User: A histidine sits near the end of a helix in my target, a SIS domain-containing protein from an Oscillospiraceae bacterium. What does the surface around it want from a 66-residue minibinder?

Target: MNAKQYLDSMIDLIGRSDTEKLDDAADMIADTLKKRNAIFVTGNGGSAATANHFVADFGKNVVKGNENRPRVMSLCCNMAAVTAYANDEGYENAFSRQLTNWMEAGDLLIVISASGNSPSVLEACNMAHGKGGKVIAMTGFSGGKLKEISDICLHADDTAYETVEDAHSVFCHLLVSLLKERTMQ

Starting binder: MSIMEVVEEYLYDPDDPGIYAELAEKAKDNPELLEAIRALKRLKKGSDEWYLAQHRVVKLAQKQAQ

Co-folded model of the target and the binder:
């Protein structure tokens, strides 16, 4: 594979995105913000970096001014919390346990996972639902179990980590852009 | 306690003694949910099937609570 072939495959992947589900995800996020509910974002490895990046962009840029500022938080930004739960209770609990401290009914979880099968994100998803929240998943590969149990699955239909993770970053910036427009009204 | 409060306790500690009996009591008039709880109890914790069965219990419990 050369660089042109790689970039062509990336363009094709993004071009096959389900824009109706992307719009539905934006609507769900907008509704969460309107109700002043919180949004939690999480993922592992590169997807933890993507979660942190999204939270920074979204929290800073979606709303201008001081009123109705987004209540958005990453479950991947406090290494002390992640390692405490992982070390003492098992990594599968690293995100779900944080949700038990913070999450309330009507809140939203956004989960970023290329495989859609990591125990830590599956436990977070089930806990979010148990708390009366909803789940948007960004997946790759087959979509995994997350595709089956999330309320909305934004599926990057490819088998390479690099293109899948790039697509997830595109979805994150797309959602920031759409929410900026929705909150201007 | 409500069905959703018992579900939250289950999700927090699935190994809590008596938790399945509490779930079953709250689901006693809901055969579909009761069967989902029994199926979940038979599965190995942490297996692929377990996470999907857990999700089904949560969704059916939410429907009952509405």
């Amino acid at each position: 594979m050369n660089a042109k072939q790689y970039l062509d495959s990336m363009i094709d992947l993004i071009g096959r995105s389900d824009t109706e589900k992307l719009d539905d995800a934006a609507d769900m996020i907008a509704d969460t913000l309107k109700k002043r509910n919180a949004i939690f974002v999480t993922g592992n490895g590169g997807s933890a970096a993507t979660a942190n990046h999204f939270v920074a962009d979204f929290g800073k840029n979606v709303v201008k001014g001081n009123e109705n500022r987004p209540r958005v938080m990453s479950l991947c930004c406090n290494m002390a919390a992640v390692t405490a739960y992982a070390n003492d209770e098992g990594y599968e609990n690293a995100f779900s346990r944080q949700l038990t401290n913070w999450m309330e009914a009507g809140d939203l979880l956004i989960v970023i996972s290329a495989s859609g099968n990591s125990p830590s994100v599956l436990e977070a998803c089930n806990m979010a639902h148990g708390k009366g929240g909803k789940v948007i998943a960004m997946t790759g590969f087959s979509g995994g179990k997350l595709k089956e149990i999330s309320d909305i699955c934004l599926h990057a239909d490819d088998t390479a980590y690099e293109t899948v993770e790039d697509a997830h970053s595109v979805f994150c910036h797309l959602l920031v852009s759409l929410l900026k427009e929705r909150t201007m009204q | 306690m409500s069905i959703m409060e018992v579900v939250e306790e289950y999700l927090y500690d699935p190994d809590d003694p008596g938790i399945y009996a509490e779930l079953a009591e709250k689901a006693k008039d809901n055969p579909e949910l009761l069967e989902a709880i029994r199926a979940l109890k038979r599965l190995k914790k942490g297996s692929d099937e377990w996470y999907l069965a857990q999700h089904r219990v949560v969704k059916l419990a939410q429907k009952q609570a509405q």

Advisor: That histidine is the target's H129, in a mostly helical site facing the binder's first and fourth helices. Positions up to 66 are the binder's here, and higher numbers are the target's. Every structure and effect on binding comes from computation, not experiment. Each step modifies the parent, the best design so far.

User: Binder Y12 rests against target R97 and T100 and hydrogen-bonds to R97 through backbone, while L52 contacts K145 and E148. What do Y12N and L52A do?

Advisor: Predicted binding is much weaker, and the binder cannot be placed reliably. Both replacements remove nonpolar surface, so either could be responsible.

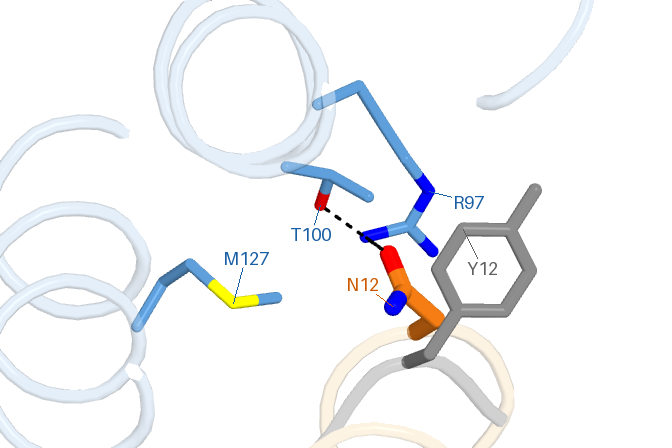
Y12N near target R97, T100 and M127, with the old side chain gray, the new one orange and target residues blue. Each close-up shows one of several predicted models, with close polar atoms joined by dashes; the text counts only contacts that most of the models share.

User: And L52V alone, beside K145 and E148?

Advisor: Computed binding goes down. Valine reaches the same partners, but being shorter, it probably covers their carbon chains less well.

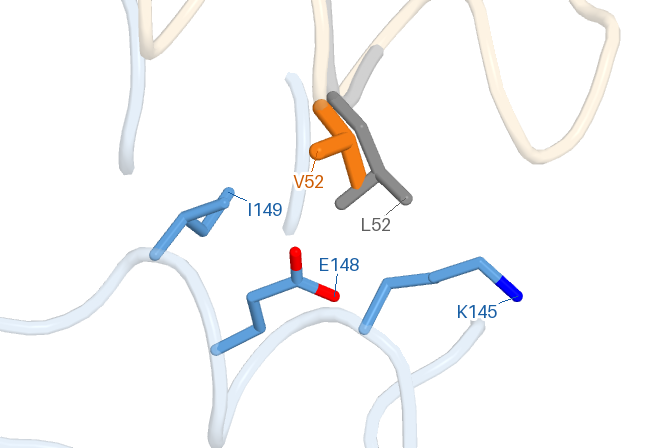
L52V beside target K145, E148 and I149.

User: H55 touches I149, and Q62 hydrogen-bonds to the H129 backbone. What about H55L with Q62W?

Advisor: The pair is predicted to be advantageous and enters the parent. L55 contacts H129 as well as I149, and W62 keeps the hydrogen bond while reaching G132. Added nonpolar contact may outweigh what is lost at G130 and P119, though the credit cannot be divided.

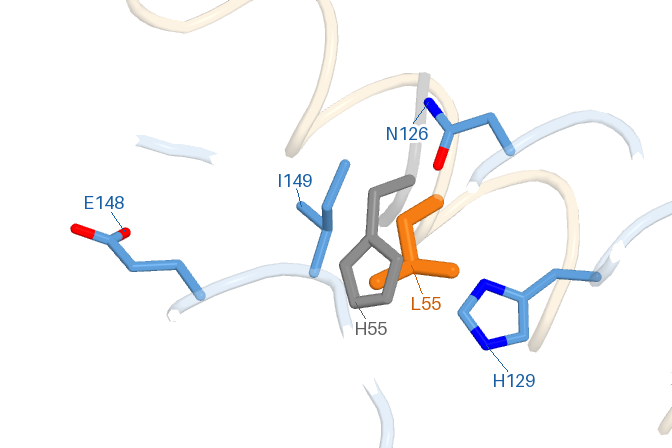
H55L among target N126, H129, E148 and I149.

User: Y51 lies against L122 and E123, hydrogen-bonding to E123 and, through backbone, N126. L52 now only grazes E148 and I149, and Y12 still meets R97 and T100. How do Y12L, Y51K and L52F fare?

Advisor: Predicted affinity falls sharply, with no dependable binding arrangement. Losing the Y51 ring is a plausible cause, but the replacements are not separated.

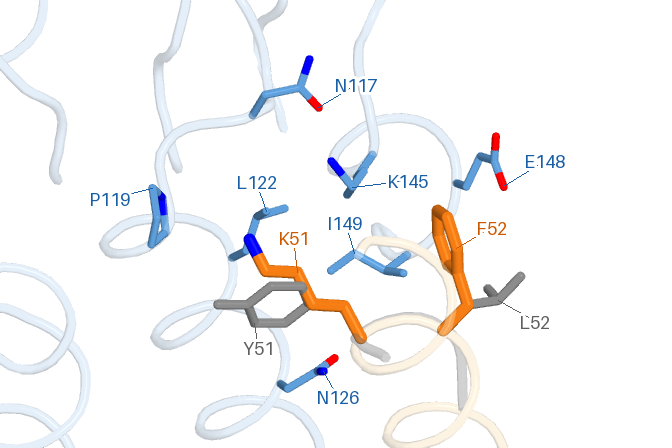
Y51K and L52F, overlaid on the parent's pose, near target L122, N126, K145 and E148.

User: E8 forms a salt bridge with K131, and Q54 hydrogen-bonds to N126. Suppose E8D and Q54T accompany Y51H, beside L122 and E123?

Advisor: This is predicted to be severely damaging, and the binder's position becomes uncertain. All three side chains shrink and may fall short of their partners.

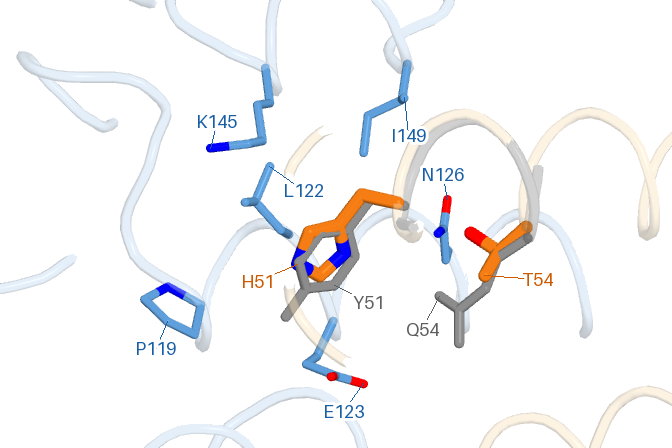
Y51H and Q54T, overlaid on the parent's pose, near target L122, E123 and N126.

User: L11 nestles against N126 and M127. What about L11W, with Y51R at the E123 contact?

Advisor: Computed binding drops steeply, leaving no trustworthy pose. Arginine could in principle pair with E123, but it may replace the ring poorly, or tryptophan may crowd position 11.

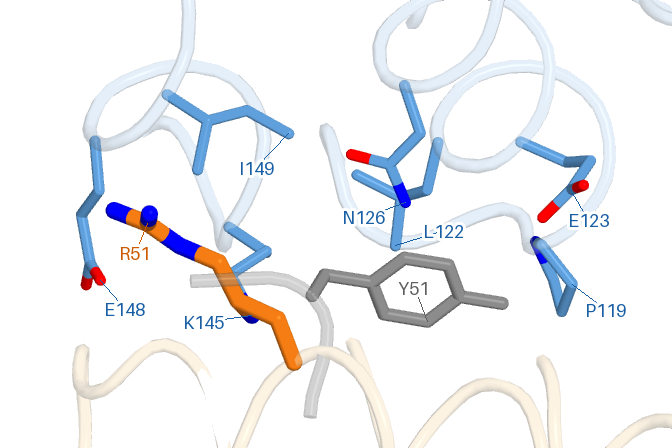
Y51R near target P119, L122, E123 and N126.

User: V58 touches H129. What does V58I do?

Advisor: Predicted affinity rises, and the parent takes I58. It retains H129 and adds N126, so the extra carbon probably fills space along the target helix.

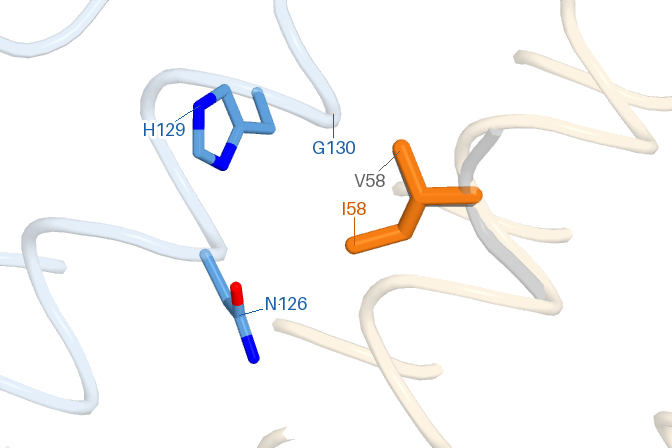
V58I beside target N126, H129 and G130.

User: M4 only brushes G130, while L55 covers H129 and I149. What follows from M4G and L55E?

Advisor: Predicted binding is far weaker. E55 keeps both partners and hydrogen-bonds to H129, but G4 has no lasting contact and L11 loses N126. A charge beside nonpolar I149 may be costly, and glycine may loosen the first helix.

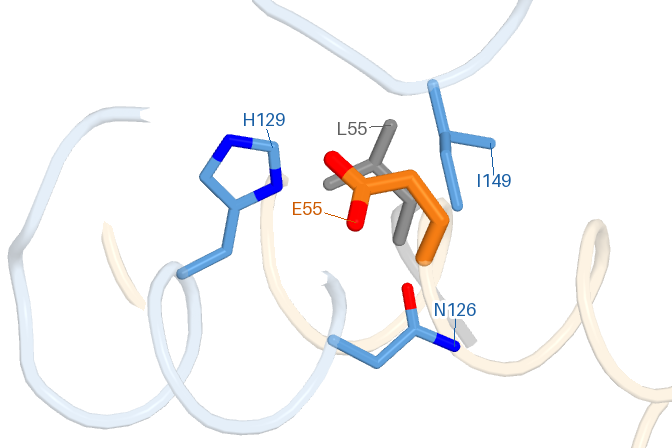
L55E near target N126, H129 and I149.

User: Y12 meets R97 and T100, loop residue L43 has no lasting target contact, and D48 forms a salt bridge with K145. How about Y12I, L43A and D48E?

Advisor: Computed binding goes up, and all three join the parent. I12 keeps both partners without the backbone hydrogen bond, and A43 stays off the interface. E48 touches K145 but loses the salt bridge and approaches the like-charged E148. Meanwhile G46 gains a backbone hydrogen bond to K145, Y51 reaches I149, and I58 reaches G130. Better overall seating may explain the gain, with no single replacement singled out.

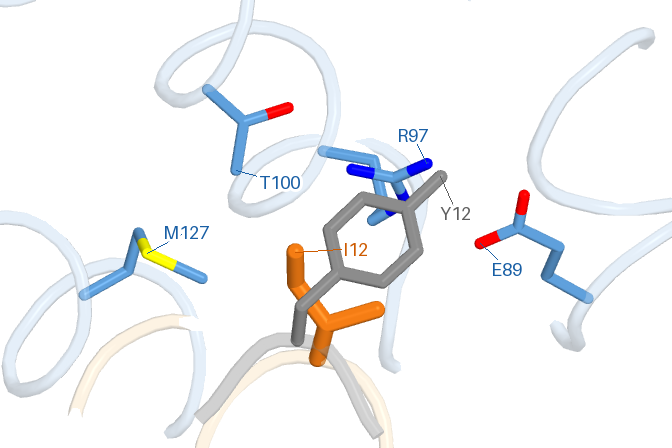
Y12I near target R97, T100 and M127.

User: W62 now lies against K131 and G132 and hydrogen-bonds to the backbone of H129 and G130. With E48 at K145 and Q54 bonded to N126, what do E48Y, Q54R and W62E do?

Advisor: They are predicted to be highly damaging, and no reliable complex emerges. Glutamate lacks tryptophan's ring and hydrogen-bond donor, which could matter, as could either other replacement.

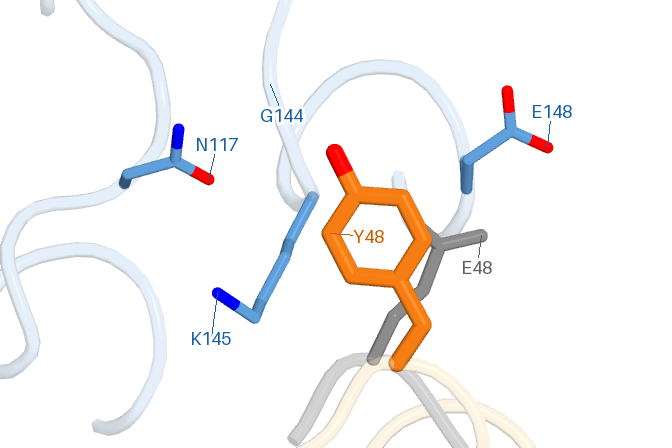
E48Y near target G144, K145 and E148.

User: E8 pairs with K131, while G46 and E48 engage K145. What about E8N, G46A and E48F?

Advisor: Predicted affinity falls a long way. N8 only skims G130 and K131, and A46 loses the hydrogen bond, although F48 still contacts K145. L11 loses N126 and I12 loses T100. A new salt bridge from binder K59 to target D151 apparently cannot compensate.

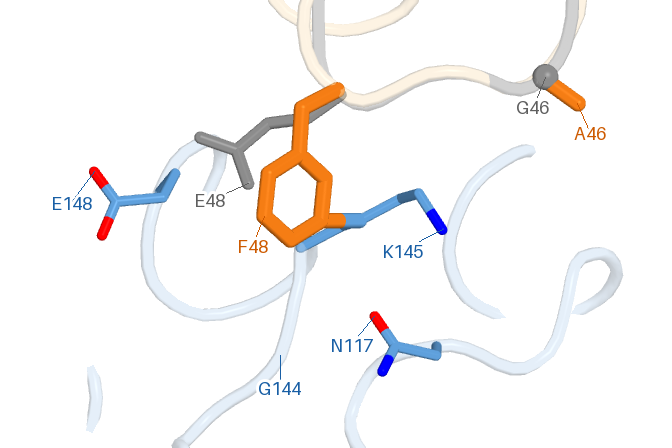
E48F and G46A near target G144, K145 and E148.

User: I37, in the third helix, makes no persistent target contact. Suppose I37L accompanies L55Y, at H129 and I149, and W62F, at the H129 to G132 stretch?

Advisor: Computed binding goes down greatly. L37 stays off the interface and Y55 keeps both partners, but F62 retains only G132. E48 gains a salt bridge to K145, while G46 loses its hydrogen bond and L11 loses N126. Phenylalanine's lack of a side-chain donor may contribute, as may tyrosine's bulk.

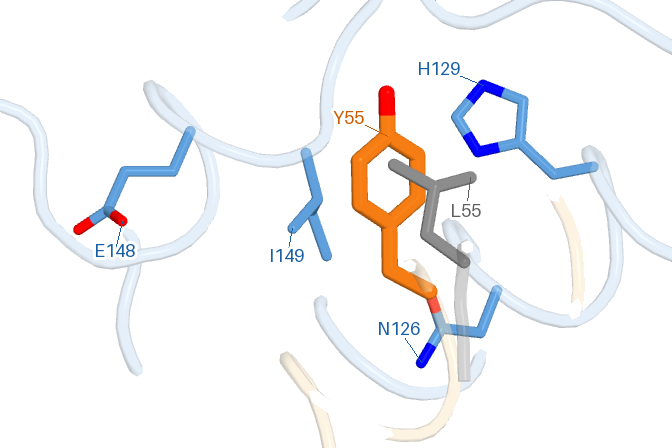
L55Y among target N126, H129, E148 and I149.

User: E8 holds K131, and Y51 spans L122, E123, N126 and I149. What do E8W and Y51L give?

Advisor: Predicted binding is much weaker, with no credible placement. Tryptophan cannot form the salt bridge, and leucine has no hydroxyl to offer E123. Either loss could count.

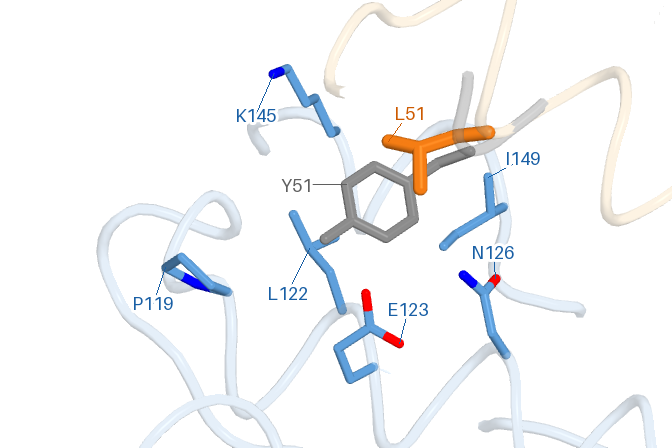
Y51L near target L122, E123, N126 and I149.

User: Loop residue S47 lightly touches K145. How does S47T fare with E8D, at the K131 salt bridge?

Advisor: The combination is predicted to be strongly damaging. D8 keeps the bridge and T47 still grazes K145. I12 gains a backbone hydrogen bond to R97 and Y51 reaches K145, but the L11–N126, I12–T100 and G46–K145 contacts disappear, suggesting a shifted binder.

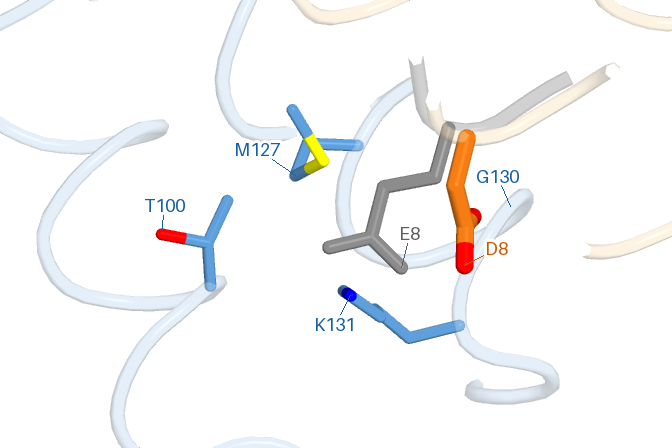
E8D near target M127, G130 and K131.

User: What about W62R alone, where tryptophan meets H129 through G132?

Advisor: Predicted affinity falls drastically, and the pose becomes unreliable. Arginine can donate hydrogen bonds, so that ability alone seems insufficient. Its positive charge may sit badly beside K131.

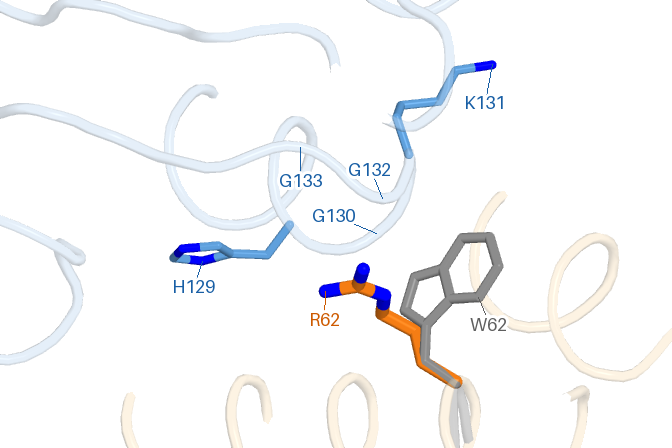
W62R, overlaid on the parent's pose, near target H129, G130, K131 and G132.

User: And E8D by itself, opposite K131?

Advisor: Computed binding again goes down sharply, so S47T is not needed for the drop. The salt bridge survives, but the same L11, I12 and G46 contacts vanish. The shorter side chain may pull the binder out of position to reach K131.

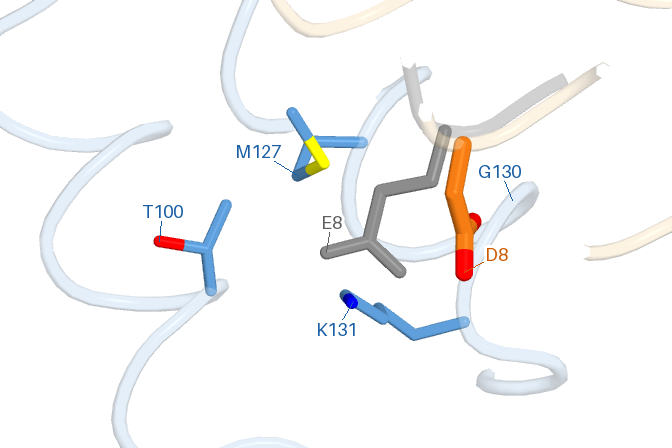
E8D alone, with target T100, M127, G130 and K131.

User: L11 sits against N126 and M127. What does L11M do?

Advisor: Predicted binding is far weaker. M11 keeps M127 but trades N126 for G130, while I12 loses T100 and G46 loses its hydrogen bond. Branched leucine probably seats this helix better than flexible methionine.

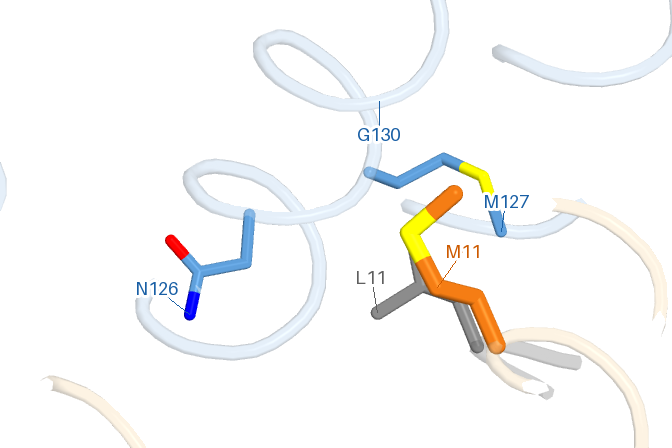
L11M beside target N126, M127 and G130.

User: Which design comes out best, and what does the target want?

Advisor: The best carries Y12I, L43A, D48E, H55L, V58I and Q62W. Its modelled interface is confident, and its predicted binding is far stronger than the starting binder's.

Sequence: MSIMEVVEEYLIDPDDPGIYAELAEKAKDNPELLEAIRALKRAKKGSEEWYLAQLRVIKLAWKQAQ

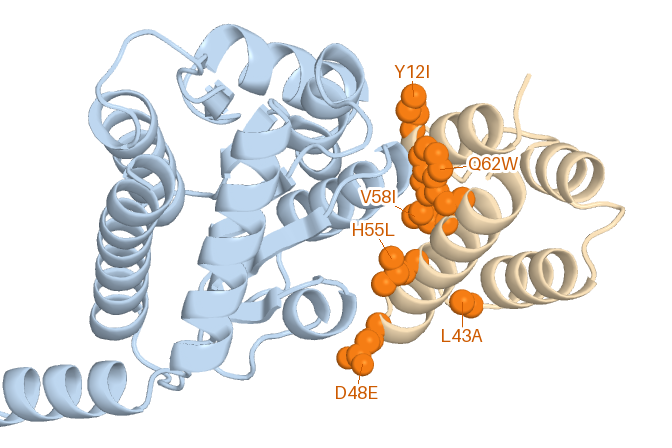
The final complex, with the target pale blue, the binder pale orange and side chains that differ from the start as orange spheres.

On the binder's first helix, the predictions favor a full-length glutamate at 8 for K131, leucine at 11 against N126 and M127, and a nonpolar residue such as I12 at R97 and T100. On the fourth, they favor leucine over valine at 52, nonpolar L55 and I58 around H129, and tryptophan at 62, offering both a broad ring and hydrogen bonding to the target backbone. Y51 at L122 and E123, Q54 at N126, and G46 and E48 at K145 complete the interface, though none is varied alone.

The predictions disfavor shortening E8, putting methionine at 11 and placing a charge at 62, and, less certainly, replacing Y51 or charging position 55. An extra salt bridge or hydrogen bond appears to offer little when the surrounding fit is lost.